The target was a DUF4325 domain-containing protein from Photobacterium galatheae, or possibly one domain of it. Its binding site comprised a strand available for backbone pairing, the loop that follows, and neighbouring helices bearing both hydrophobic and basic side chains.

Target sequence: MICFNEPIEITKKFNGLSTREGGAEARKYLLNCLNTENNIIIDLGNINLSPSFADECIGRLVEAIGLDQFRARVKLVNVSVSSRTLLKLVIYQRAKLTS

Starting minibinder of 81 residues: PSAREVREELARKYGGKIIGNLVIIKGISEKTAEKILKYAESLGYMVIFEIEMEYNLYAFYVKKKDEIIYLRILFEDELDN

Here is the predicted structure of the unmutated complex.
């Protein structure tokens, strides 16, 4: 059974979706959510993400909590099919640093 | 329809193979994959992107039910060549 809260609409909460600084701000918000919630769902809005934002927001989140915690506690929704390769890349590279 | 019926329909329509809760579909375009995911959403599933080392894995989650369809897609440009 999978139970989760309402998705966090990251694309609506932050304006700097194409910058490293915007990605870092989003990541800090997500880390705070993980301090108060066992599980979170991140809604990526079905948009193309810049490599900088994807790495700073999602990639570095994986580095910060580790791949096992990321898999157990974080789910991604509204990931465009075209963005799947970028997300796998940033998650994979950061996961290698922590395994 | 039930998760079983959905898995069977996807396998039949797209030439996929079923292994338990997993449907493996090979050689489709990204546009076709988007249609499949939109179809699942129309049935009430939430499409979750799961991390896989070698494959694209999509987990379907139906709100208020514990039904899961795992969908592994190998796109036409990801086949050997």

All structures were computed, and the effect of each substitution was inferred from those predictions rather than measured.

## Trial 1: L37I

When L37I was introduced, the predicted complex was weaker than that of the starting design, the first baseline. Leu37, in the binder's second helix, had only grazed target Val81, yet the variant could not be placed reliably. Isoleucine's β-branch may have suited the helix less well.

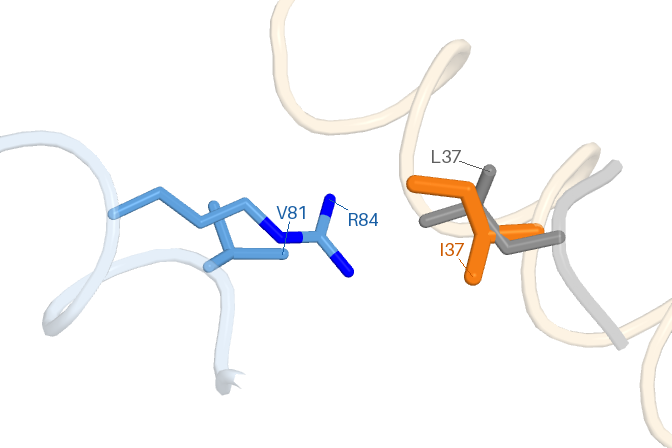
L37I near target Val81 and Arg84, with the old side chain gray, the new one orange and target residues blue. Here and below, any dashes link polar atoms that lie close in one sampled model; a bond that most other predictions lack is treated as absent in the text.

## Trial 2: L37A+Y61L

The modelled binding of L37A+Y61L was weaker than that of the baseline. Alanine shortened the side chain beside target Val81, while binder Tyr61, in the fourth strand, had no persistent target contact. No dependable pose emerged, and either substitution could have been responsible.

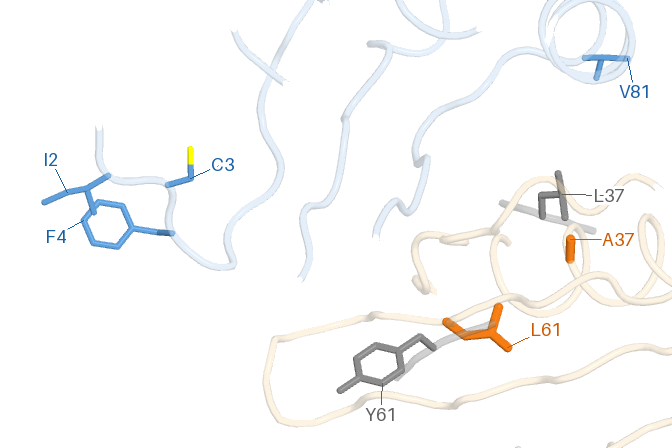
L37A+Y61L with target Ile2, Cys3, Phe4 and Val81.

## Trial 3: N56D

Against the baseline, N56D was predicted to give a better binder, and it was retained. Asn56, in the binder's fourth strand, had scarcely reached target Lys88, whereas aspartate formed a salt bridge with it. Adding negative charge with little change in size probably suited this basic patch.

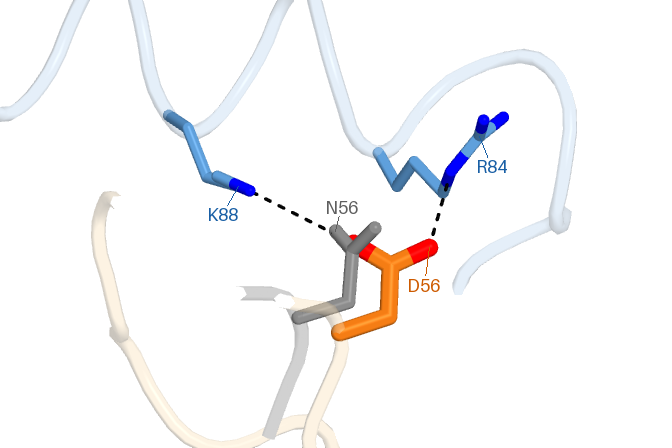
N56D with target Arg84 and Lys88.

## Trial 4: E41T+M53E

The E41T+M53E mutant looked like an improvement in the prediction and became the baseline. In the binder's second helix, Thr41 gave up a marginal contact with target Asn78. Loop residue Glu53 lay against target Tyr92, as methionine had, and restored a backbone hydrogen bond to it seen in the starting design. Neither substitution was tested alone.

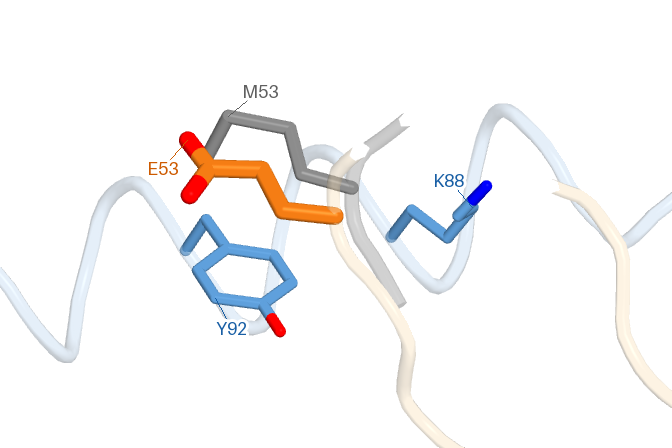
M53E with target Lys88 and Tyr92.

## Trial 5: E52K

With E52K, the computed complex was weaker. Glu52, in the binder's loop, had made a salt bridge with target Arg71 and a backbone hydrogen bond to target Lys88; lysine instead made a backbone bond to target Tyr92. Charge reversal near an arginine was a plausible cause, although neighbouring contacts also rearranged.

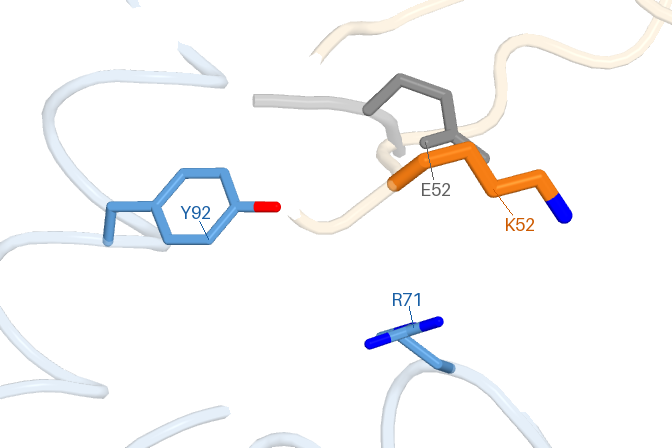
E52K with target Arg71 and Tyr92.

## Trial 6: V6I+L74S+F75M

For V6I+L74S+F75M, predicted binding was stronger than that of the baseline, and all three were carried forward. Binder positions 6 and 74 had no lasting target contact before or after. In the fifth strand, Met75 kept phenylalanine's contact with target Arg84 but not with Val81. Elsewhere, binder Glu34 met target Ser80, and binder Tyr58 hydrogen-bonded to the backbone of target Val79. Flexible methionine may have let the surfaces settle together, but its contribution was not isolated.

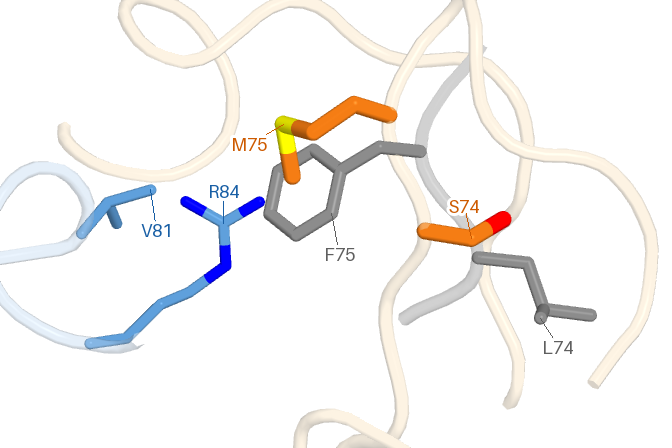
L74S+F75M with target Val81 and Arg84.

## Trial 7: I48V+I51Y+E53Y

I48V+I51Y+E53Y was predicted to leave a far poorer binder. In the baseline, strand residue Ile48 rested on target Lys75 and Val77, loop residue Ile51 on target Ile91 and Tyr92, and binder Glu53 on that same tyrosine. The variant had no reliable placement, perhaps because valine reduced strand packing or the two new rings crowded the loop.

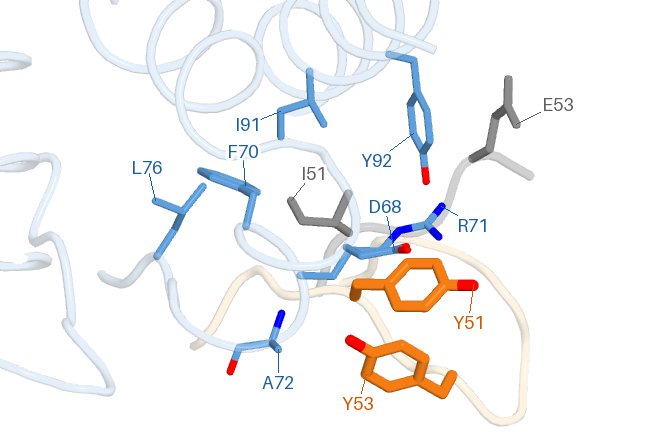
I51Y+E53Y among target residues including Phe70, Arg71, Ile91 and Tyr92.

## Trial 8: I19V+E30D+M75F

As modelled, I19V+E30D+M75F looked like a large step backward. Binder position 19 stayed out of the interface, helical Asp30 kept glutamate's contacts with target Val81 and Arg84, and binder Phe75 regained target Val81. However, binder Glu34 and Leu37 lost their packing against target Ser80 and Val81, respectively, and binder Val47 lost its backbone bond to target Asn78. These indirect losses may explain the result.

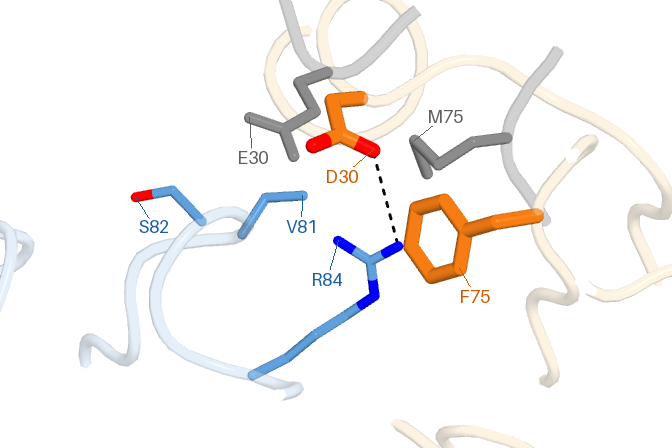
E30D+M75F with target Val81, Ser82 and Arg84.

## Trial 9: A33E+F49H

When A33E+F49H was introduced, the predicted complex was much weaker. Position 33, in the binder's second helix, traded packing against target Val81 for a salt bridge with target Arg84. In the third strand, His49 kept the backbone bond to target Leu76 and contact with Val79, but lost phenylalanine's packing against target Arg84 and Lys88. The binder shifted and its Glu30 lost the bridge to that arginine, so the new ion pair came at the cost of an old one.

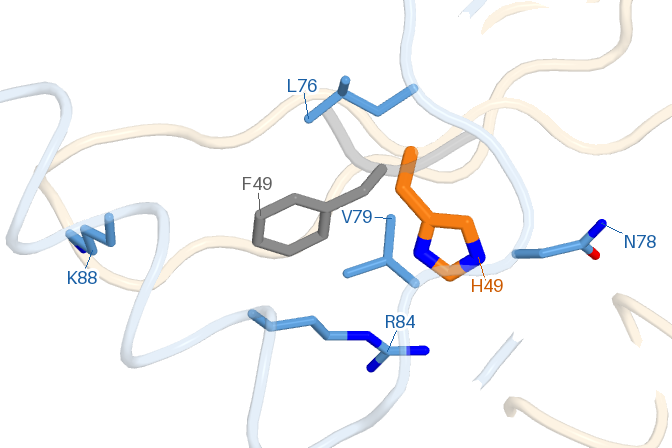
F49H with target Leu76, Val79, Arg84 and Lys88.

## Trial 10: D56L

The computed binding of D56L fell far below that of the baseline. Binder Asp56 had by then formed salt bridges with both target Arg84 and Lys88. Leucine could make neither, and no trustworthy pose was found, which supported the inference that negative charge mattered here.

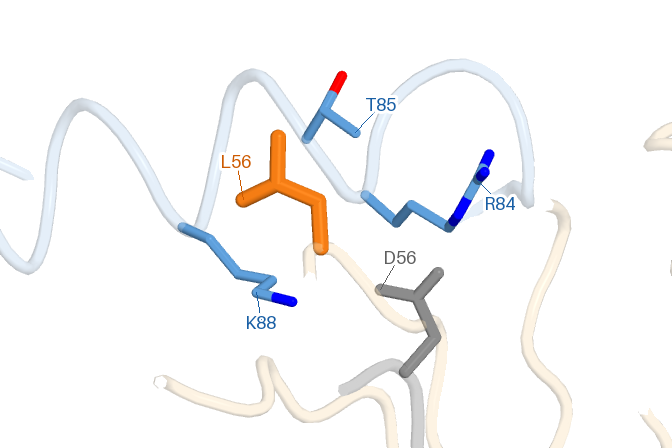
D56L laid onto the earlier design's pose, with target Arg84, Thr85 and Lys88.

## Trial 11: E34Q+Y55K

Against the baseline, E34Q+Y55K was predicted to give a much poorer binder. Its helical Glu34 had contacted target Ser80 and Val81 and hydrogen-bonded to the latter's backbone, while loop residue Tyr55 made a backbone bond to target Lys88. The variant's placement was uncertain. Glutamine may have been a weaker acceptor, or the new lysine may have been repelled by the basic patch.

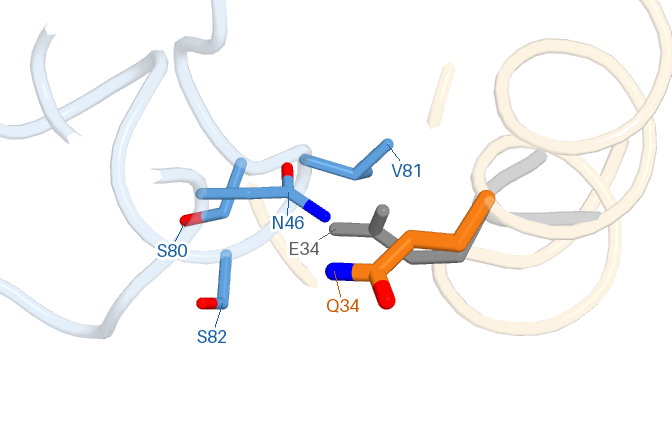
E34Q laid onto the earlier design's pose, with target Asn46, Ser80, Val81 and Ser82.

## Trial 12: F49Y

The F49Y mutant looked like a major setback in the prediction. Binder Tyr49 preserved contacts with target Leu76, Val79 and Arg84 but not Lys88. Salt bridges appeared at target Lys75 and Arg71, while packing was lost at target Ile41, Ser80 and Val81. The added hydroxyl was probably hard to accommodate among nonpolar atoms.

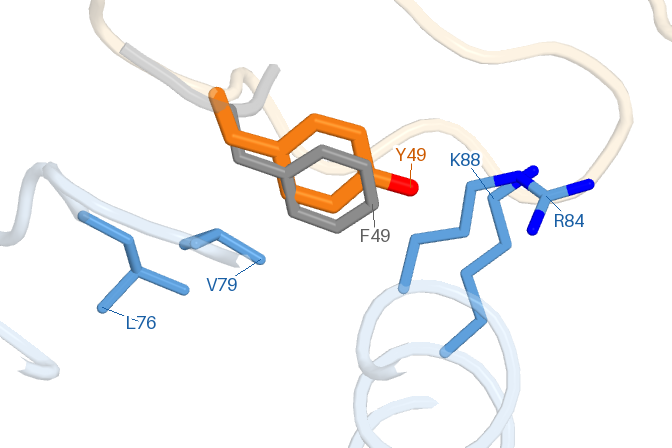
F49Y with target Leu76, Val79, Arg84 and Lys88.

## Trial 13: V47Q

With V47Q, the modelled complex was far weaker and had no well-defined pose. Val47, in the binder's third strand, had bonded to target Asn78 through backbone atoms alone, so contacts did not explain the loss. Valine's preference for strands may have kept that backbone aligned.

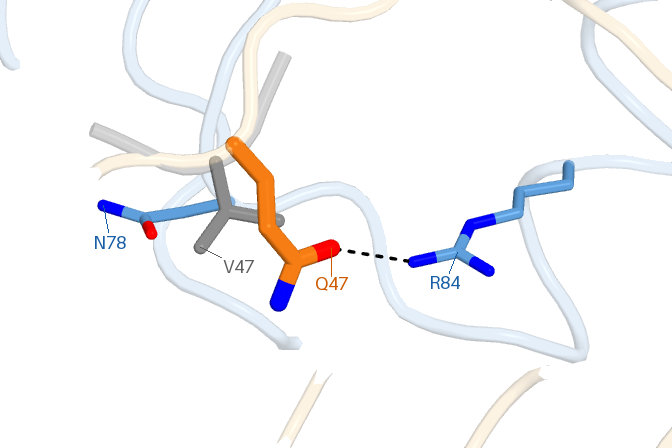
V47Q with target Asn78 and Arg84.

## Trial 14: E30D+L37T+E52D

Predicted binding of E30D+L37T+E52D was much weaker than that of the baseline. Binder Asp30 still touched target Val81 but lost the bridge to target Arg84, and binder Thr37 no longer reached target Val81. Binder Asp52 lost the backbone bond to target Lys88 and merely brushed Tyr92. The pose shifted, suggesting that the smaller side chains together could not hold it.

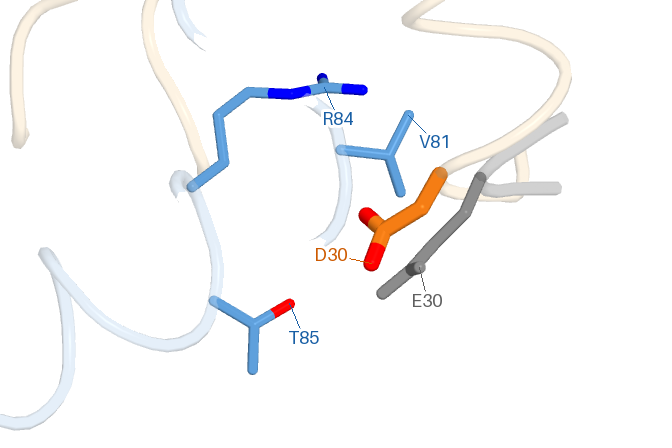
E30D with target Val81, Arg84 and Thr85, the old binder laid onto the new pose.

## Trial 15: M46I+E52F

M46I+E52F was predicted to yield a far poorer binder. Met46, in the third strand, had covered target Ile41 and Val77, whereas isoleucine only skimmed the latter. Binder Phe52 kept the backbone bond to target Lys88 and added packing against target Arg71. That gain apparently could not offset the losses, which included binder Tyr58's bond to target Val79.

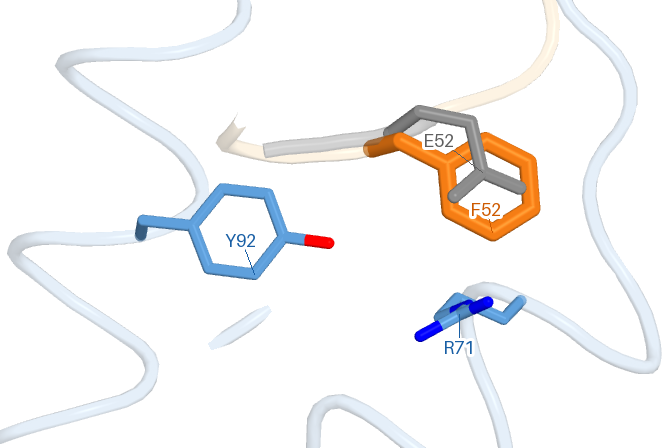
E52F with target Arg71 and Tyr92.

## Trial 16: F49Q

As computed, F49Q looked like a large step backward. Binder Gln49 retained contacts with target Leu76 and Val79 but lost target Arg84 and Lys88, and the binder shifted. Together with the histidine and tyrosine variants, this suggested a preference for a nonpolar ring against the aliphatic parts of those basic side chains.

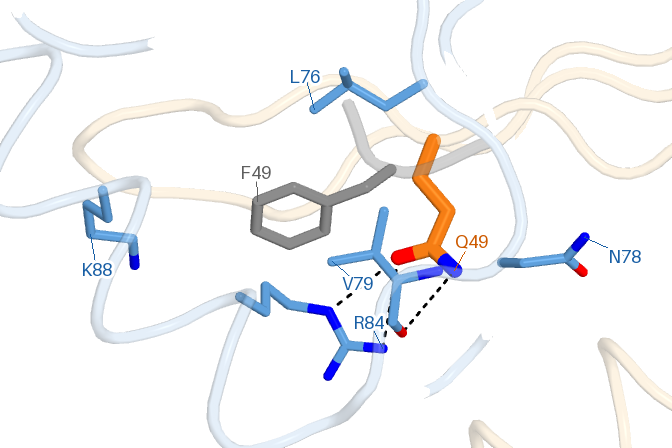
F49Q with target Leu76, Val79, Arg84 and Lys88.

## What the predictions favored

The best design came from trial 6, carried V6I+E41T+M53E+N56D+L74S+F75M, and was predicted to bind far better than the starting design, with a confidently modelled interface.

Final sequence: PSAREIREELARKYGGKIIGNLVIIKGISEKTAEKILKYATSLGYMVIFEIEEEYDLYAFYVKKKDEIIYLRISMEDELDN

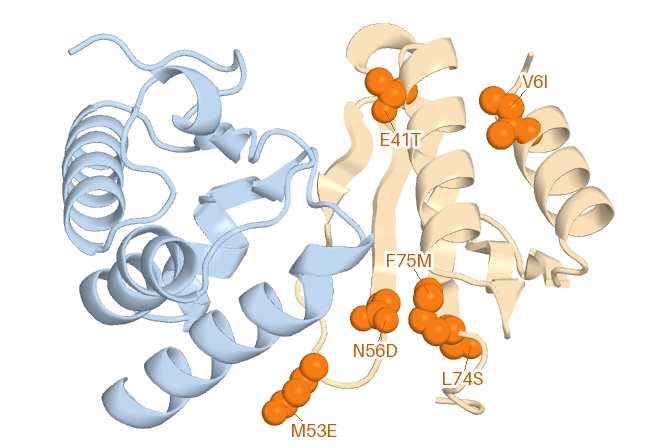
The final complex, with the target pale blue, the binder pale orange and side chains that differ from the start as orange spheres.

The predictions favored a binder strand whose Val47 and Phe49 paired with the backbone of target Asn78 and Leu76, flanked by the binder's hydrophobic Met46, Ile48 and Ile51. Target Val81 was best enclosed by a helix presenting small Ala33, Leu37 and glutamates at 30 and 34. The basic patch of target Arg84 and Lys88 favored acidic partners, most clearly binder Asp56, supported by Glu30 and Glu78. Binder Glu53 and Met75 were favored only as parts of combined substitutions.

Single substitutions argued against polar groups at binder positions 47 and 49, isoleucine at 37, positive charge at 52 and loss of the acid at 56. New salt bridges did not improve predicted binding when the packing around target Ser80 and Val81 was lost.